# A nanobody against acyl carrier protein

The target is acyl carrier protein from Myxococcaceae: MISLLASTEGRTSSAYSAEAAQHVGQRSINSVPHVCDIVKLVVKDHSGADFESITPEARLIEDLGMDYLDHIEFIMDLEDTFFIEIPDEEAEKIITVGDACDYVIESLPD

The starting nanobody, numbered sequentially along its chain: EVQLQASGGGFVQPGGSLRLSCAASGAILRTTVEGWFRQAPGKEREFVSAIINGGRETHYYADSVKGRFTISRDNSKNTVYLQMNSLRAEDTATYYCAWLVRVGDDPAYLYWGQGTQVTVSS

The predicted pose of the binder on its target:
């Protein structure tokens, strides 16, 4: 028996117990921290900072060295990567890595 | 329904190699992130490697695996691979693939495969 196939038999029963688990059980895995892992990769791409310095508290411009154009491009890349919209007034509130993570997490279904 | 099937795990001695595969099936997929995470017993699941293609394609690696692991994609098979060379005991973990997928007009979702076990021991 292939272990992946055996695992799928239990795949869905817990996923239907809550409104947040509307999609099949694979989405009910605790994905939220790992969404921020992806956001941090996009931060690294636009800042050149080491992963170690890309903490939730780090400020994109002041701490990680993005300039204004880098920040705009970062916002656009988040929109493209996650298939979301970040209006200008929301983009202005994205100061830290944590701010970016929070916005993306709130924009995705759980 | 999108499903991800991870395979290729096994037992290997230190210094050995394994190649993991993650095949996607289901509805027509629009995806911008295909990656690998791992979880050792008693530890949190951690990032290993990813391909991100929101506009331009970039390959990423955790510092702990850089130079030893290579991520690649075969678009004709909807499959992502993780070539793991120079394996060490600390690479022992369950490896999970994850894809960020948009289905229709819905927001994207982070889908996970079942884990595949990698055990590195002498």
């Amino acid at each position: 028996m292939i272990s992946l196939l055996a695992s799928t038999e239990g795949r869905t029963s817990s996923a239907y117990s809550a409104e947040a688990a509307q999609h099949v059980g694979q989405r009910s895995i605790n994905s939220v921290p790992h969404v921020c892992d992806i956001v941090k990769l996009v931060v690294k791409d636009h800042s050149g900072a080491d992963f170690e310095s890309i903490t939730p508290e780090a400020r994109l411009i002041e701490d990680l060295g993005m300039d204004y154009l880098d920040h705009i491009e970062f916002i656009m890349d988040l929109e493209d990567t996650f298939f979301i919209e970040i209006p200008d007034e929301e983009a202005e509130k994205i100061i830290t890595v944590g701010d970016a993570c929070d916005y993306v997490i709130e924009s995705l279904p759980d | 329904e999108v499903q991800l099937q991870a395979s290729g795990g096994g037992f290997v001695q230190p210094g050995g190699s394994l190649r993991l595969s993650c095949a996607a099936s289901g509805a027509i997929l629009r995806t911008t992130v295909e990656g690998w995470f791992r979880q050792a017993p008693g530890k949190e699941r951690e990032f290993v490697s990813a391909i991100i293609n929101g506009g331009r394609e970039t390959h990423y690696y955790a510092d702990s695996v850089k130079g030893r692991f290579t991520i690649s994609r075969d678009n004709s098979k909807n499959t992502v691979y993780l070539q793991m060379n120079s394996l060490r005991a600390e690479d022992t973990a369950t490896y999970y693939c994850a894809w960020l997928v948009r289905v229709g007009d819905d927001p994207a979702y982070l889908y996970w495969g079942q884990g595949t076990q990698v055990t590195v021991s002498s």

All structures and binding outcomes here are computed predictions, not experimental measurements.

## The edge of CDR2

Binder Thr58 only grazes target Asp45. What is the predicted binding outcome of serine in place of Thr58?

Result: No meaningful shift, so the starting design remains the incumbent, the best so far and the parent of the next mutant. Serine also grazes Asp45, suggesting that threonine's methyl group contributes little.

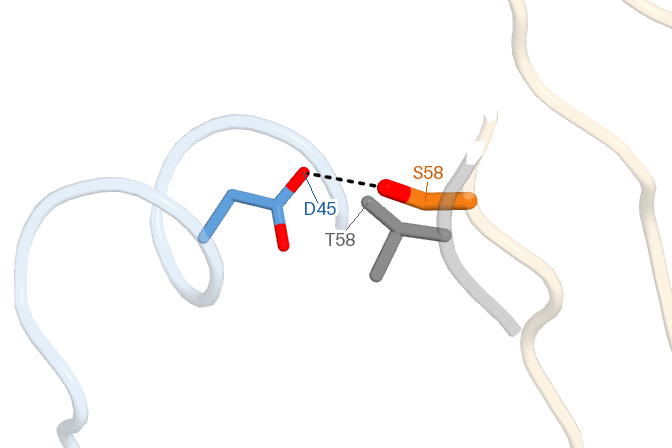
Serine in place of Thr58 near target Asp45, with the old side chain gray, the new one orange and target residues blue. In every panel, a dashed line is a polar contact in that particular model; a bond that most other predictions lack is treated as absent in the text.

## CDR3 near target Arg27 and Pro109

Binder Tyr109 rests against target Arg27 and Pro109. Would arginine in place of Tyr109 make predicted binding worse or better?

Result: Neither, and the incumbent stays. Arginine gives up both contacts and merely brushes target Asp110. The binder shifts and its Ala108 meets target Phe82, perhaps compensating.

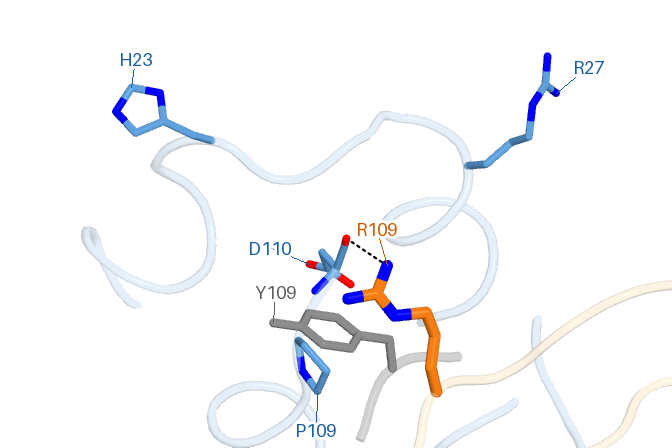
Arginine in place of Tyr109, with target Arg27, Pro109 and Asp110.

Binder Arg102 lies against target Phe83. Does tryptophan in place of Arg102, with leucine in place of Tyr109, favour or disfavour modelled binding?

Result: It disfavours binding, and both changes are dropped. Tryptophan keeps the Phe83 contact, while leucine touches target Pro109 but not Arg27. The binder moves, breaking the hydrogen bond from its Trp112 to target Ser31. That may explain the loss, though neither change is tested alone.

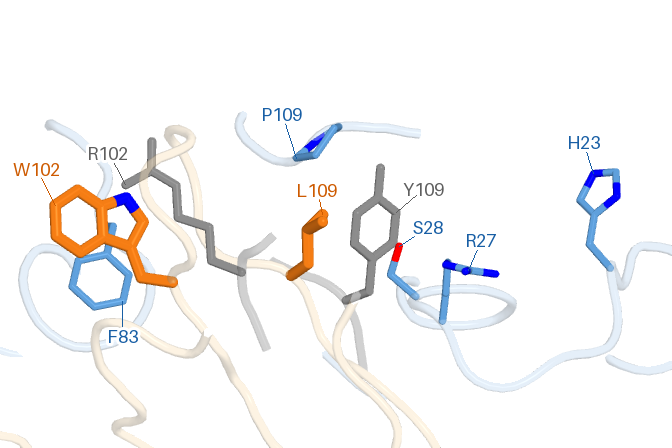
Tryptophan in place of Arg102 and leucine in place of Tyr109, with target Arg27, Phe83 and Pro109.

What is the computed outcome of glutamate in place of Tyr109, the ring touching target Arg27 and Pro109?

Result: No meaningful shift, so tyrosine stays. Glutamate forms a salt bridge with Arg27 and still touches Pro109. The attraction may only repay the cost of taking water away from the charges.

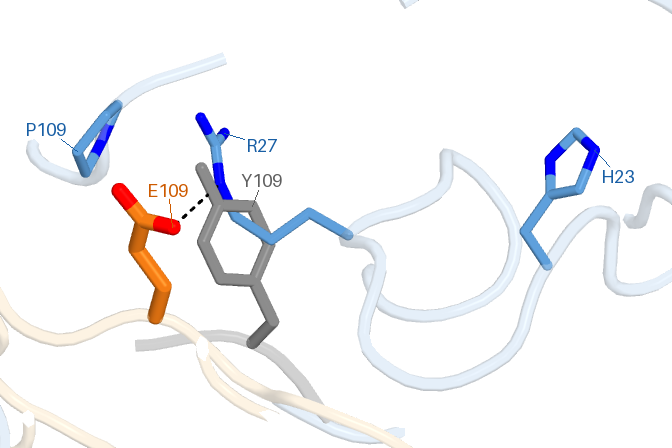
Glutamate in place of Tyr109, with target His23, Arg27 and Pro109.

## The loops around target Thr81

Binder Gly54, in CDR2, scarcely reaches target Asp77, Asp80 and Thr81. Would valine in place of Gly54 make predicted binding worse or better?

Result: Better, and this mutant becomes the incumbent. In an adjusted pose, valine sits against Asp80 and Thr81. Its branched side chain probably covers helix surface that glycine leaves open.

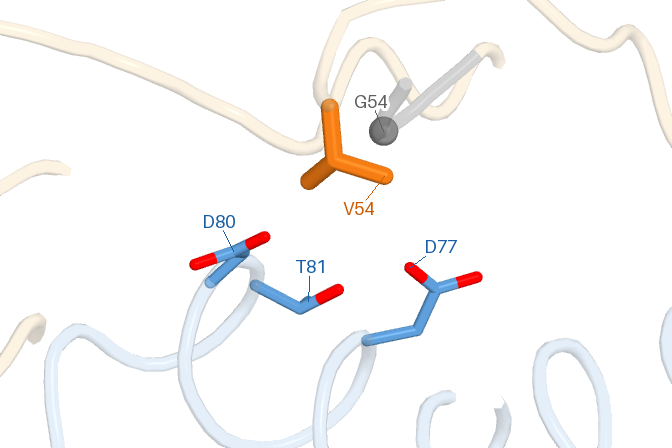
Valine in place of Gly54, with target Asp77, Asp80 and Thr81.

Binder Leu100, in CDR3, contacts target Thr81 and Phe82. Does valine in place of Leu100 favour or disfavour modelled binding?

Result: It strongly disfavours binding, so leucine stays. Valine keeps Phe82 but trades Thr81 for target Ile38, and binder Phe37 leaves target His34. The shorter side chain may force the whole binder into a poorer fit.

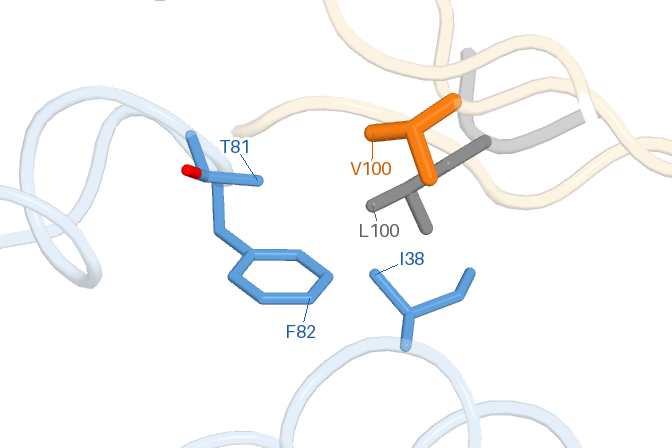
Valine in place of Leu100, with target Ile38, Thr81 and Phe82.

Binder Asp106, in CDR3, has no lasting target contact. What is the predicted outcome of leucine in place of Asp106?

Result: No meaningful shift, and the incumbent stands. Although the pose moves, leucine finds no steady partner either, so its hydrophobic surface presumably goes unused.

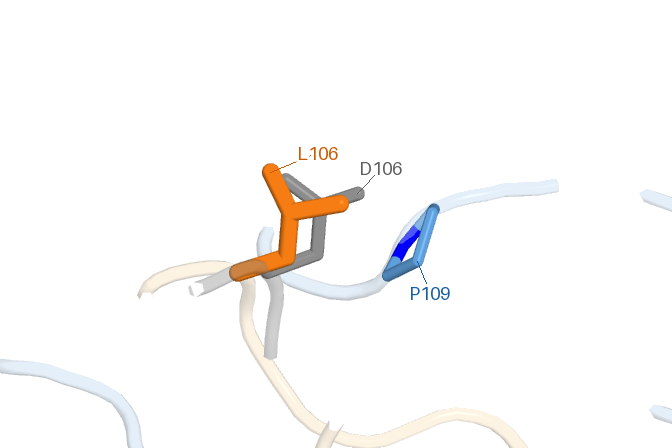
Leucine in place of Asp106, with target Pro109.

Binder Ala50, in CDR2, lightly touches target Leu41. Would tyrosine in place of Ala50 make computed binding worse or better?

Result: Much worse, so alanine stays. Tyrosine contacts target Ile38 and Leu41, but the binder is displaced. The ring is probably too bulky for the space against this helix.

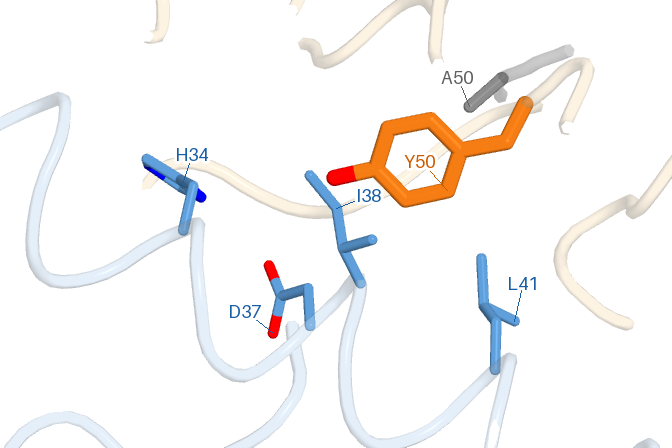
Tyrosine in place of Ala50, with target His34, Asp37, Ile38 and Leu41.

Binder Thr32, in CDR1, hydrogen-bonds to the backbone of target Thr81 and nestles against Thr81 and Phe83. Does isoleucine in place of Thr32 favour or disfavour predicted binding?

Result: It strongly disfavours binding and is discarded. The mutant cannot be placed reliably on the target, so its contacts are unknown. Losing threonine's hydrogen-bonding hydroxyl is a plausible cause.

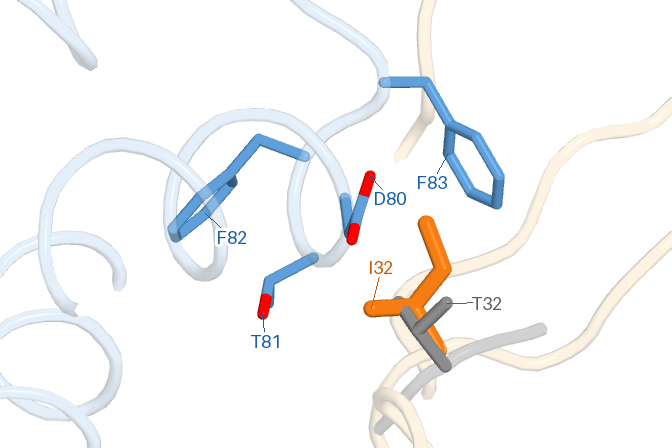
Isoleucine in place of Thr32, laid onto the incumbent's pose, with target Thr81, Phe82 and Phe83.

## Target Phe83 and the flanking charges

In the incumbent, Arg102 touches target Phe83 and Tyr109 touches target Arg27. What is the predicted binding outcome of glutamine in place of Arg102 with lysine in place of Tyr109?

Result: An improvement, and both changes join Val54 in the incumbent. Glutamine keeps the Phe83 contact, while lysine sits near the like charge of Arg27, which hardly explains a gain. The altered pose brings binder Pro107 onto target Leu108, which may help, but neither change can be credited alone.

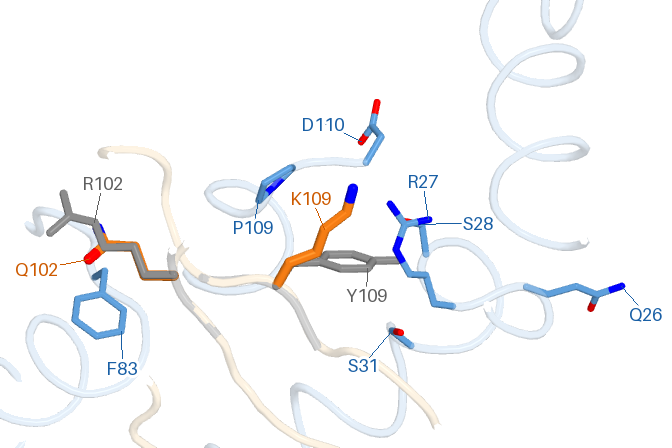
Glutamine in place of Arg102 and lysine in place of Tyr109, with target Arg27, Phe83 and Pro109.

Binder Gly55, in CDR2, makes no consistent target contact. Would arginine in place of Gly55 make modelled binding worse or better?

Result: Neither, so glycine stays. The pose shifts and arginine forms salt bridges with target Asp77 and Asp80. Immobilising a long, well-hydrated side chain may cancel their benefit.

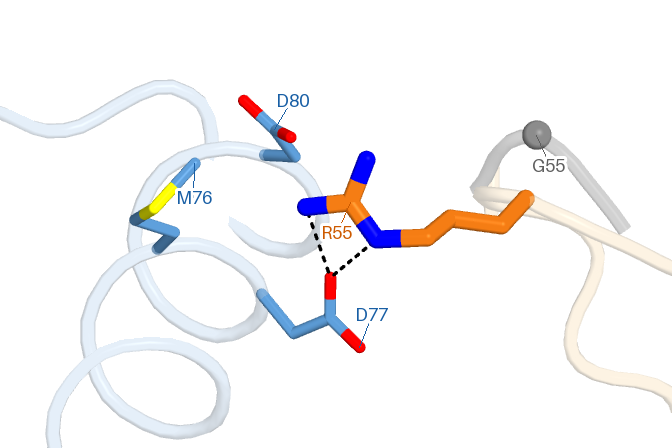
Arginine in place of Gly55, with target Met76, Asp77 and Asp80.

Binder Ala108, in CDR3, touches target Phe82 and Phe83, and its backbone hydrogen-bonds to that of Phe82. Does glycine in place of Ala108 favour or disfavour computed binding?

Result: It favours binding and enters the incumbent. The packing disappears, but the hydrogen bond survives in a shifted pose. Glycine's small size and flexibility may let the loop settle with less strain.

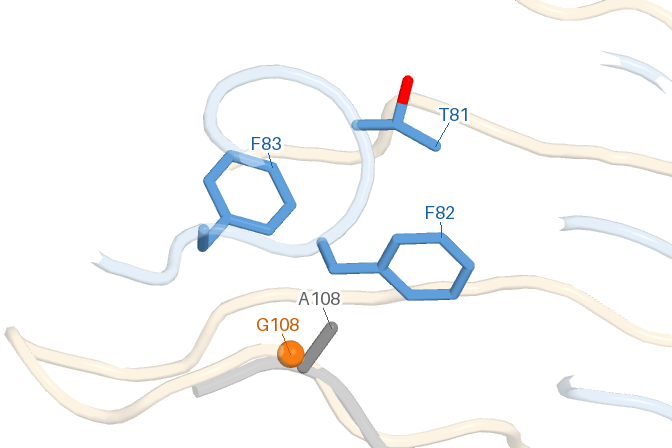
Glycine in place of Ala108, with target Thr81, Phe82 and Phe83.

Binder Lys109 lies near target Arg27, and binder Leu110 rests on target Ser31, His34 and Ile38. What is the predicted outcome of leucine in place of Lys109 with asparagine in place of Leu110?

Result: A large reduction, and neither is kept. Leu109 reaches target Pro109, but asparagine only skims the helix, and binder Trp112 loses its hydrogen bond to Ser31. Lost hydrophobic packing at 110 is a likely cause, although that bond also breaks in the earlier mutant carrying Leu109.

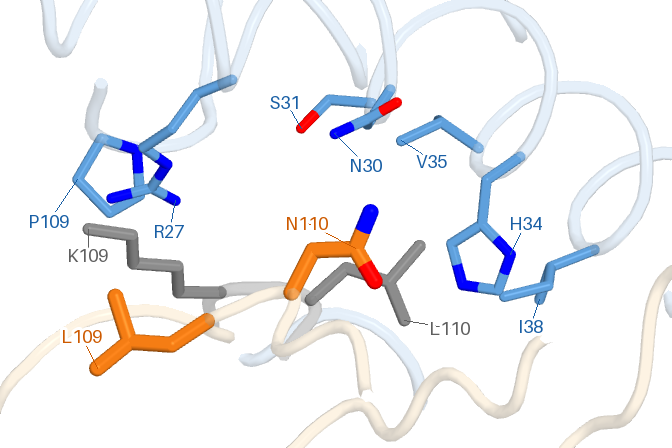
Leucine in place of Lys109 and asparagine in place of Leu110, with target Ser31, His34, Ile38 and Pro109.

Binder Asp106 now grazes target Phe83, and Lys109 remains beside target Arg27. Would tyrosine in place of Asp106 with glycine in place of Lys109 make predicted binding worse or better?

Result: Much worse, and the incumbent stays. Tyrosine finds no stable contact, and glycine only brushes target Pro109. Binder Gly108 loses its bond to target Phe82, while Pro107 and Leu110 leave target Ile84 and Ser31, respectively. Consecutive glycines may loosen the loop, though tyrosine could share the blame.

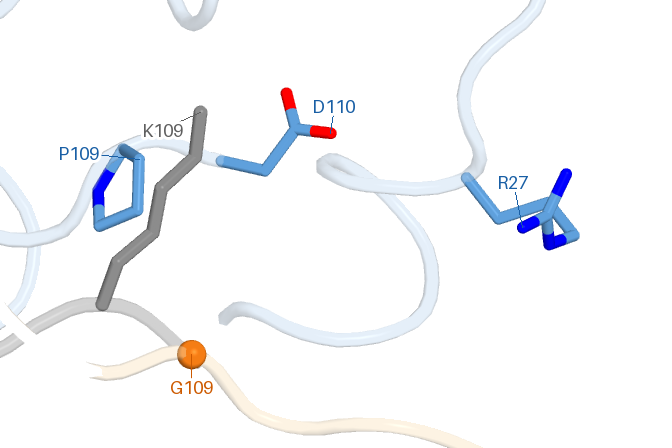
Glycine in place of Lys109, with target Arg27, Pro109 and Asp110.

## Target Asp45 and the stretch from Asp77 to Phe83

Binder Arg30 and Thr32 both touch target Phe83, and Thr32 bonds to the backbone of target Thr81. Does lysine in place of both Arg30 and Thr32 favour or disfavour modelled binding?

Result: It disfavours binding, and the pair is dropped. Both lysines contact Phe83, and Lys32 gains a salt bridge with target Asp80 but loses Thr81. Like the isoleucine mutant, this suggests that the hydroxyl matters, although Lys30 may contribute.

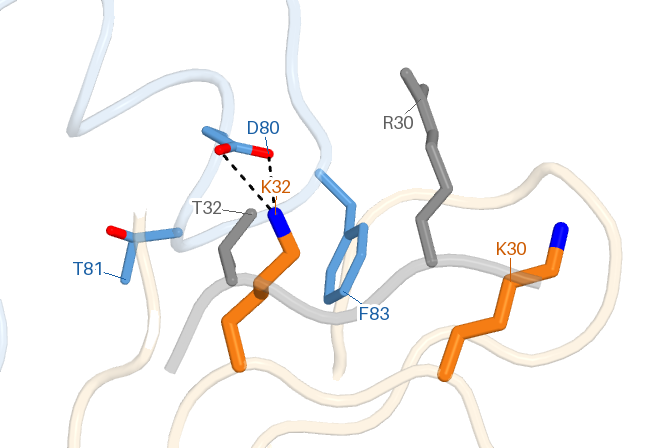
Lysines in place of Arg30 and Thr32, with target Asp80, Thr81 and Phe83.

Binder Arg56 forms a salt bridge with target Asp45, and Gly108 bonds to the backbone of target Phe82. What is the computed outcome of tyrosine in place of both Arg56 and Gly108?

Result: A large reduction, so neither is kept. Tyr56 hydrogen-bonds to target Asp77 and Tyr108 leans on target Phe83, but both original interactions vanish. Binder Pro107 also leaves target Ile84 and Leu108. Crowding at 108, the lost salt bridge or both could be responsible.

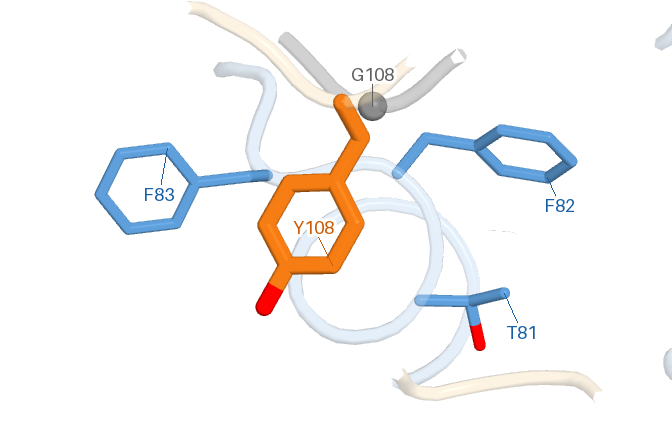
Tyrosine in place of Gly108, with the old binder laid onto the new pose beside target Thr81, Phe82 and Phe83.

Binder Ile52 contacts target Leu41, and Gln102 contacts target Phe83. Would lysine in place of Ile52 with arginine in place of Gln102 make predicted binding worse or better?

Result: Neither, and the incumbent stands. Lysine exchanges Leu41 for target Val42 and Thr81 and forms salt bridges with target Asp45 and Asp77, while arginine keeps Phe83. Binder Leu110 loses target Ser31. Gains and losses may simply balance.

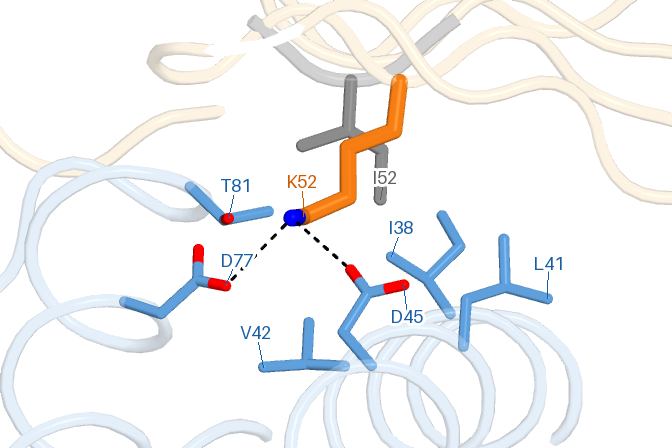
Lysine in place of Ile52, with target Leu41, Val42, Asp45, Asp77 and Thr81.

## The whole interface

The best design carries valine in place of Gly54, glutamine in place of Arg102, glycine in place of Ala108 and lysine in place of Tyr109. It has a confidently modelled interface and is predicted to bind far better than the start.

Its sequence: EVQLQASGGGFVQPGGSLRLSCAASGAILRTTVEGWFRQAPGKEREFVSAIINVGRETHYYADSVKGRFTISRDNSKNTVYLQMNSLRAEDTATYYCAWLVQVGDDPGKLYWGQGTQVTVSS

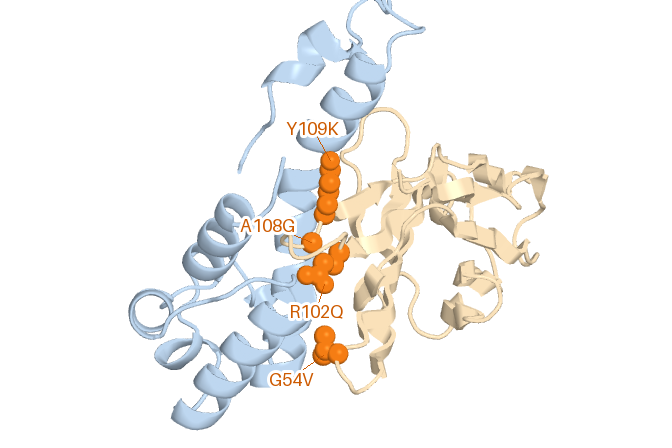
The final complex, with the target pale blue, the binder pale orange and side chains that differ from the start as orange spheres.

The predictions favour a binder that covers the target's hydrophobic surface and hydrogen-bonds to its backbone. Binder Leu100 covers target Phe82 and Phe83, while binder Val33, Phe37, Phe47, Leu110 and Trp112 line the target helix from Ser31 to Leu41. Threonine at binder position 32 and glycine at 108 suit the backbone bonds to target Thr81 and Phe82. A compact hydrophobic side chain suits position 54, and Gln102 with Lys109 is favoured as a pair.

The predictions disfavour a bulky ring at 50, a shorter side chain at 100 and loss of the hydroxyl at 32. Paired changes also caution, less certainly, against bulk at 108, glycine or leucine at 109 and a polar residue at 110. No mutant that adds a salt bridge improves predicted binding, so fit appears to matter more here than extra charge pairing.